Side-chain requirements of a nanobody directed at a Prunus RING-type E3 ubiquitin transferase

A surface that mixes exposed hydrocarbon with charged groups poses a double problem: a binder has to cover the nonpolar parts while leaving each charge either paired or in water. The site on this RING-type E3 ubiquitin transferase from Prunus was of that kind, with aromatic and aliphatic side chains lying beside an acid-rich N-terminal stretch. A nanobody modelled against it was altered by successive swaps, each made on the best design so far, here called the parent. Computation alone supplied the structures and decided whether a swap strengthened binding, weakened it or left it unchanged; nothing was measured.

Target sequence: MEACIKIEVIVDDVAEDDEVQPAFVPASKSAIEKLERVRVETAGVCCSVCIAEIAVGSEGRGLPCSHIYHEACIVEWLEKSHFCPLCRFSLPA

Starting nanobody: QVQLQESGGGLVQAGGSLRLSCAASGHDLWEYIIGWFRQAPGKEREFVGAISWFVGSASYADSVKDRFTISRDNAKNTVYLEMNNLKPEDTAVYYCAAGYLGRLRLLEPKGWKYWGQGTQVTVSS

Modelled complex:
Amino acid sequence: MEACIKIEVIVDDVAEDDEVQPAFVPASKSAIEKLERVRVETAGVCCSVCIAEIAVGSEGRGLPCSHIYHEACIVEWLEKSHFCPLCRFSLPA
Amino acid sequence: QVQLQESGGGLVQAGGSLRLSCAASGHDLWEYIIGWFRQAPGKEREFVGAISWFVGSASYADSVKDRFTISRDNAKNTVYLEMNNLKPEDTAVYYCAAGYLGRLRLLEPKGWKYWGQGTQVTVSS
Repeated sequence: MEACIKIEVIVDDVAEDDEVQPAFVPASKSAIEKLERVRVETAGVCCSVCIAEIAVGSEGRGLPCSHIYHEACIVEWLEKSHFCPLCRFSLPA
Repeated sequence: QVQLQESGGGLVQAGGSLRLSCAASGHDLWEYIIGWFRQAPGKEREFVGAISWFVGSASYADSVKDRFTISRDNAKNTVYLEMNNLKPEDTAVYYCAAGYLGRLRLLEPKGWKYWGQGTQVTVSS
């Protein structure tokens, strides 16, 4: 049973009370189209969007912060939010 | 902030089925992972499974993998835990929890930011 999530992100300090909801903005179409193709060569690489492993030998997409995702997962995510799901690295909007 | 409320627990005979609900309220639920945990008397809270709200895909603890299913209903902001072929060992208080995608170790209750109050499931032999 495996949650394939890296958790070594700097913790958002926590405007835990009354947090203002940020406006979510898609990444630009160009930024999405430019995502790097990354072949996964080792076991245990996980897409945090779907909480599932990216199969060894298959191709994921990498963000400039180096986090890797299934293509369909990260494209759908970036169409709603221009931030990396794991570390909130900001892509061009 | 997210608020969670479980329901649907009860008494069920071994081999039976039960469906739990976790009603969620809050902004932008799509950025959360919703998990189910359970706690038997005298034991630590144990991961059961989780669903990515955004994609709707789920992951499960090995002990329940072929028997439990997690799903979501976006219209009702509700996550379900469908439990089949229940065993006395499944007796516990079941909790739903929410945490930000990317901020979790799924197996560890620490790090899940929001919790429901729990619903009792009792499986008689």

Residues are numbered sequentially along each chain, without an antibody numbering scheme. In the starting model, the binder's W30 in CDR1 and F54 in CDR2 both lay against target W77 and K80. Binder S52 and S57 formed hydrogen bonds to the target backbone at V49 and C50, respectively, while CDR3 contributed nonpolar contacts and salt bridges.

The CDR3 swap R105T left predicted affinity about the same. The arginine had formed a salt bridge with target E8, whereas threonine only grazed target V9, and binder D62 lost its contact with target M1. The ion pair therefore seemed to contribute little, as is common when water competes for both charges. The starting design remained the parent.

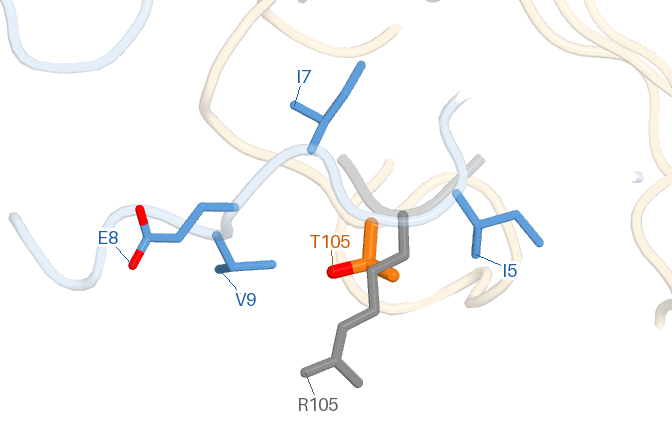
R105T near target I5, I7, E8 and V9, with the old side chain in gray, the new one in orange and target residues in blue. The close-ups each come from a single predicted structure, whose polar contacts are dashed; the text counts only contacts that most of the models share.

With E31R, in CDR1, predicted affinity increased. Glutamate had rested against target F24; arginine kept that contact and added a salt bridge to target D18, although binder D62 parted from target M1. Exchanging a negative charge for a positive one plausibly suited this acidic stretch of the target. The mutant became the parent.

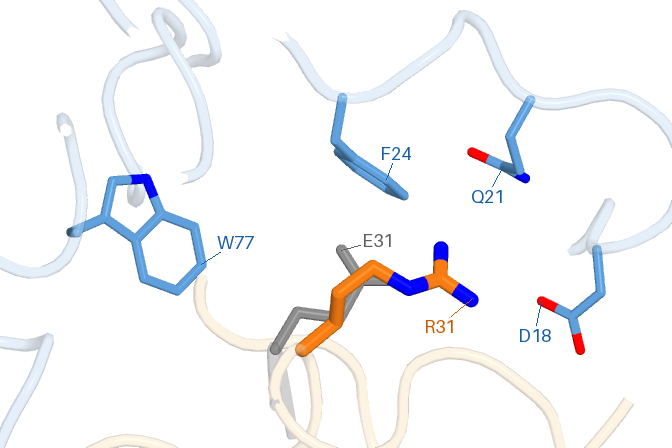
E31R with target D18, Q21, F24 and W77.

The neighbouring CDR1 mutant, W30F, scored below the parent and was discarded. Phenylalanine met the same target residues as tryptophan, F24, W77 and K80, and binder S59 gained a contact with target I5, so the contacts did not explain the decline. The larger indole may have covered this patch more completely.

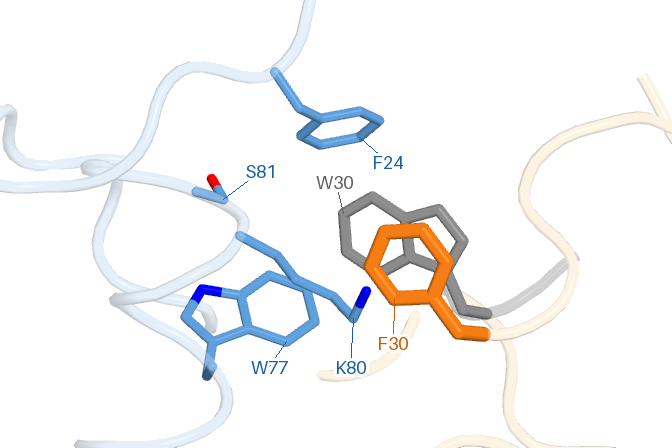
W30F beside target F24, W77, K80 and S81.

L101I, in CDR3, improved the modelled interface and was carried forward with E31R. Leucine had touched target S48, V49, W77 and P85, of which isoleucine kept only V49 and W77. Elsewhere, binder R103 gained a hydrogen bond to the backbone of target L86, and binder S59 and K113 reached target I5 and D17, respectively. Isoleucine branches closer to the backbone than leucine, so the benefit may have come from a different seating of the loop.

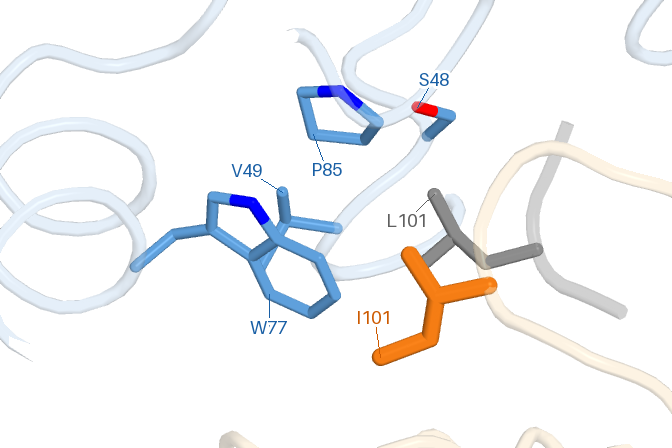
L101I among target S48, V49, W77 and P85.

Predicted affinity decreased with G102W, at the adjacent CDR3 position, and the parent was kept. Glycine had only skimmed target V11, S48, P85 and L86. Tryptophan lay against target L86 and R88, and binder I101 gained contacts with target S48 and P85. Binder R103, however, lost its hydrogen bond to target L86 and its contact with target R88. The indole appeared to displace R103, at a cost that neither the new packing nor the separation of like charges repaid.

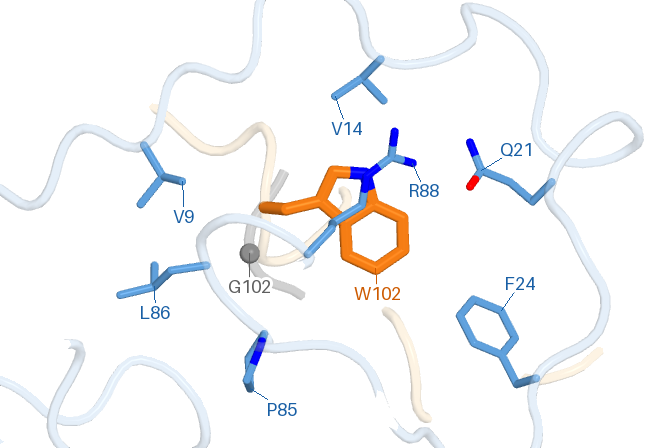
G102W with nearby target residues, including P85, L86 and R88.

The CDR1 mutant Y32F scored level with the parent and was not adopted. Neither ring held a steady contact with the target, which suggested that the tyrosine hydroxyl had no part in the interface.

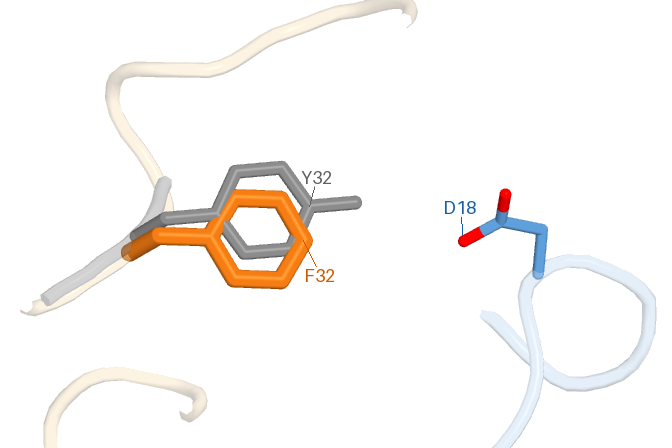
Y32F shown with target D18.

Y32H, at the same position, made no appreciable difference to predicted affinity. Histidine also lacked a lasting target contact, while binder S59 gained one with target I51 and binder K113 lost its contact with target D17. The position seemed indifferent to which of these rings it carried, and tyrosine stayed.

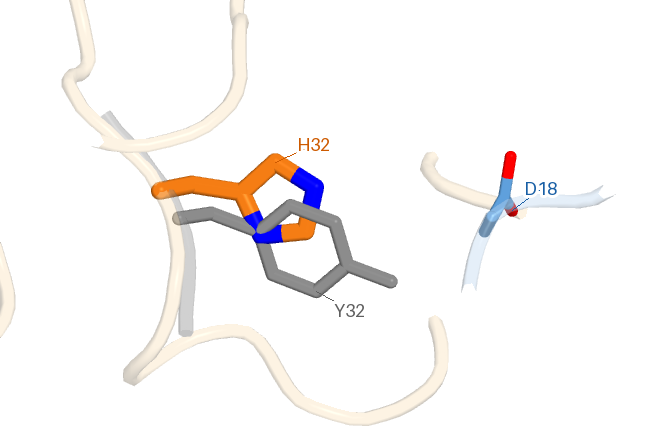
Y32H shown with target D18.

In CDR2, F54L scored above the parent and joined the retained swaps. Phenylalanine had contacted target V49, E76, W77 and K80, and leucine kept all but V49. The adjacent binder residue V55 now reached target C73 and E76, and binder Y100 met target D18, although binder K113 left target D17. A smaller, nonplanar side chain probably let the loop settle more closely against the target helix bearing C73, E76, W77 and K80.

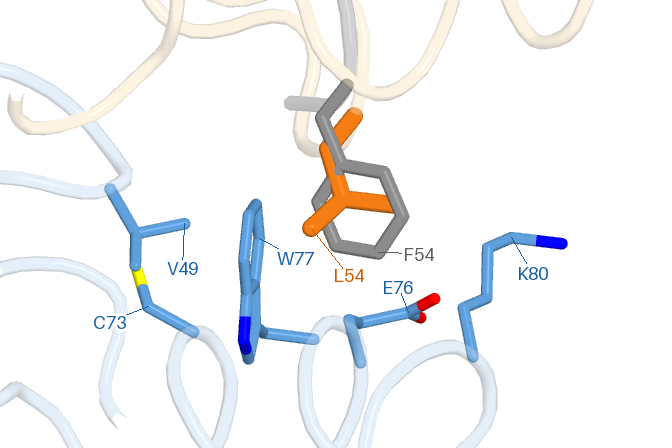
F54L against target V49, C73, E76, W77 and K80.

The CDR3 swap L107R was expected neither to help nor to hurt, and the parent stood. Leucine had lain on target M1 and I5, whereas arginine lay on I5 and K6. The hydrocarbon stem of arginine may have substituted for leucine, with its charge remaining in water.

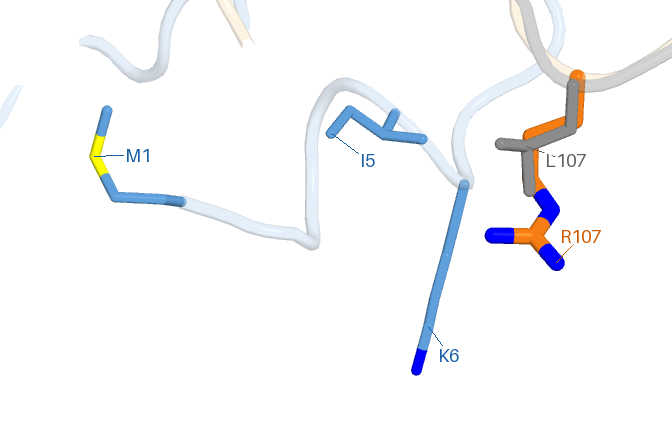
L107R near target M1, I5 and K6.

With L54Y, in CDR2, the modelled interface deteriorated sharply. Tyrosine preserved leucine's contacts with target E76 and K80 but lost W77. Binder V55 also came away from target V49 and E76, and a salt bridge between binder K65 and target E2 disappeared. Since leucine had already outscored phenylalanine, the likely reading was that a rigid ring fitted less well here and that the added hydroxyl compounded the mismatch. Leucine was retained.

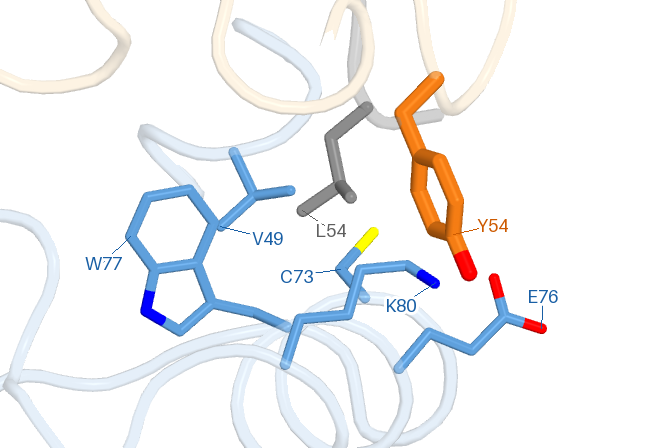
L54Y against target V49, C73, E76, W77 and K80.

S59G, also in CDR2, scored about the same as the parent and was set aside. Serine had touched target I5 and I51 and formed a hydrogen bond to the I51 backbone. Glycine made only glancing contact with target M1, A3 and I51, and binder R105 lost its packing and salt bridge with target E8. These interactions apparently offered little net benefit.

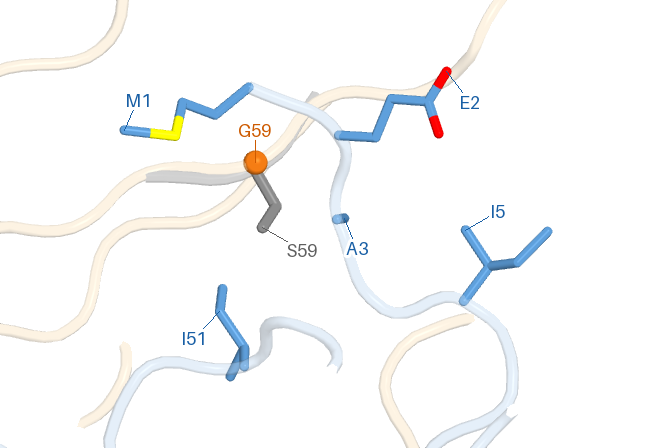
S59G with target M1, E2, A3, I5 and I51.

Predicted affinity held steady with L107M in CDR3, so the parent was unchanged. Methionine covered target M1 and I5 as leucine had, although the salt bridge from binder K65 to target E2 was lost. Leucine, arginine and methionine all reached target I5, which suggested that several kinds of side chain could serve here.

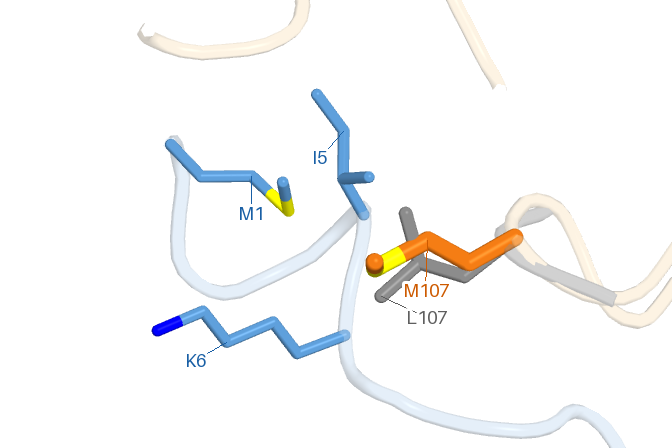
L107M near target M1, I5 and K6.

The CDR3 swap G102Y was expected to hurt binding and was not kept. Where glycine had merely brushed the surface, tyrosine formed a hydrogen bond to target D18 and rested on target L86 and R88. Binder I101 exchanged target V49 for S48, binder L107 gained target K6, and binder V55 lost target E76. As with tryptophan, the hydrogen bond from binder R103 to the target L86 backbone disappeared. This shared loss suggested that glycine was useful for the room it left its neighbour.

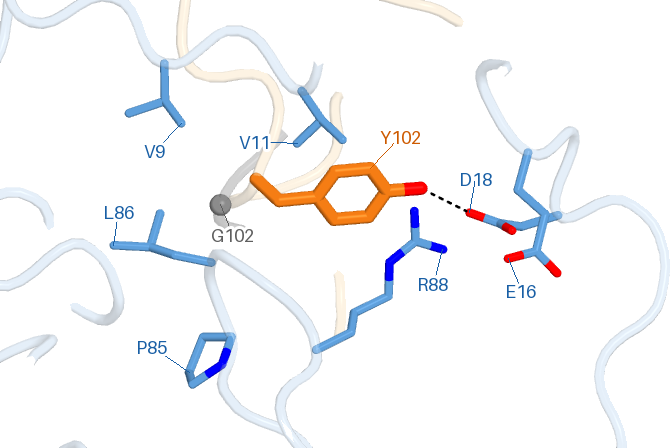
G102Y with nearby target residues, including D18, P85, L86 and R88.

R105L, in CDR3, left the modelled interface about as favorable as before, and arginine stayed. Leucine still touched target E8 but could not form the salt bridge. The binder also lost contacts from S59 to target I5, from K65 to target E2 and from L106 to target I51. Together with the threonine mutant, this implied that a positive charge at position 105 was dispensable.

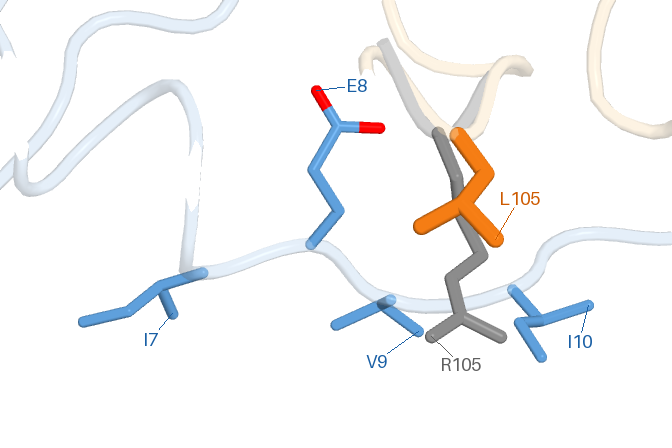
R105L alongside target I7, E8, V9 and I10.

The CDR1 mutant R31K scored on a par with the parent and did not replace it. Both side chains lay against target F24, and the mutant lacked the salt bridge between binder K65 and target E2. By this stage the parent's R31 no longer showed its salt bridge to target D18. The earlier gain from E31R may thus have reflected removal of an acid, or general attraction to an acidic region, more than a particular ion pair.

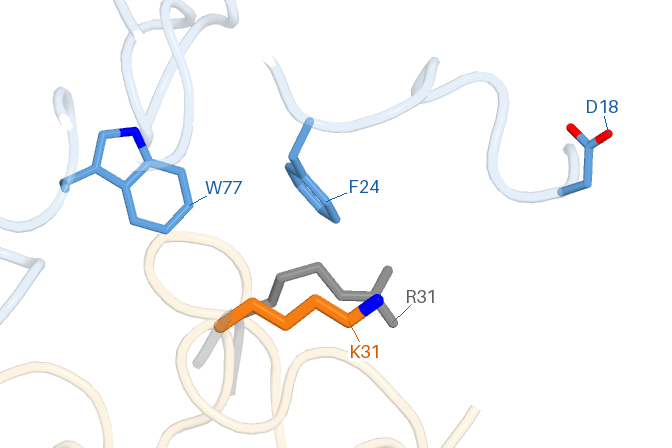
R31K with target D18, F24 and W77.

V55W, in CDR2, scored far below the parent, and valine was kept. Valine had nestled against target V49, C50, C73 and E76; tryptophan held the last three and reached target A72, but gave up V49. Binder L106 also left target I51, and binder K65 lost its salt bridge to target E2. The indole was probably too large for the space that valine filled, and may have shifted the nanobody on the target surface.

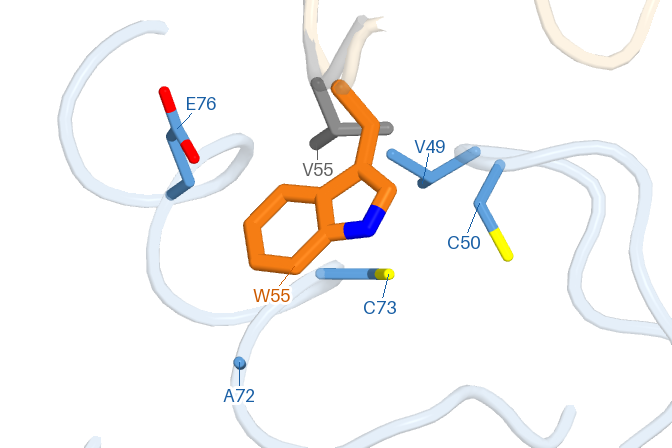
V55W against target V49, C50, A72, C73 and E76.

Y100F, in CDR3, produced no clear change in predicted affinity and was not carried forward. Tyrosine had rested against target D18, while phenylalanine had only a marginal contact with target E16. Neither the hydroxyl nor the D18 contact appeared to be important.

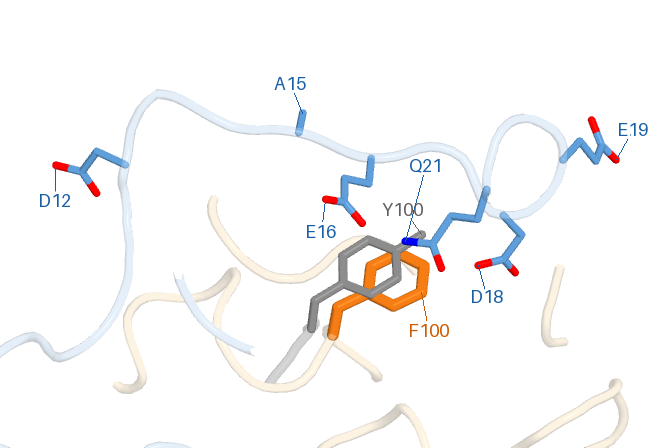
Y100F among target D12, A15, E16, D18, E19 and Q21.

The best design overall was E31R+F54L+L101I. It scored far above the starting nanobody, and its interface was predicted with confidence.

Final nanobody: QVQLQESGGGLVQAGGSLRLSCAASGHDLWRYIIGWFRQAPGKEREFVGAISWLVGSASYADSVKDRFTISRDNAKNTVYLEMNNLKPEDTAVYYCAAGYIGRLRLLEPKGWKYWGQGTQVTVSS

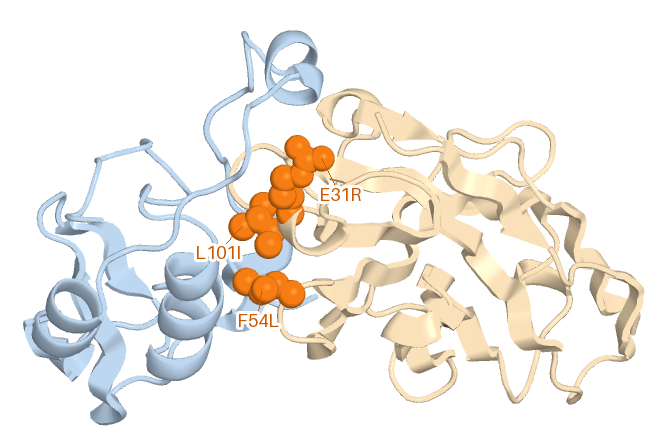
The whole final complex, with the target in pale blue, the binder in pale orange and the side chains that differ from the start as orange spheres.

Taken together, the predictions favored a binder that fitted closely around target F24, V49 and the helix containing W77, with binder positions 30, 54, 55 and 101 carrying much of the nonpolar interface. They preferred tryptophan to phenylalanine at 30, and compact aliphatic side chains at the other three: leucine at 54, valine at 55 and isoleucine at 101. At binder position 31, near the target's acidic stretch, they favored arginine over glutamate, with lysine serving about as well. The swaps tried at binder positions 32, 59, 100, 105 and 107 made little difference. The side chains to avoid were bulky rings where room appeared limited: above all tyrosine at 54 and tryptophan at 55, and also either one in place of glycine at 102.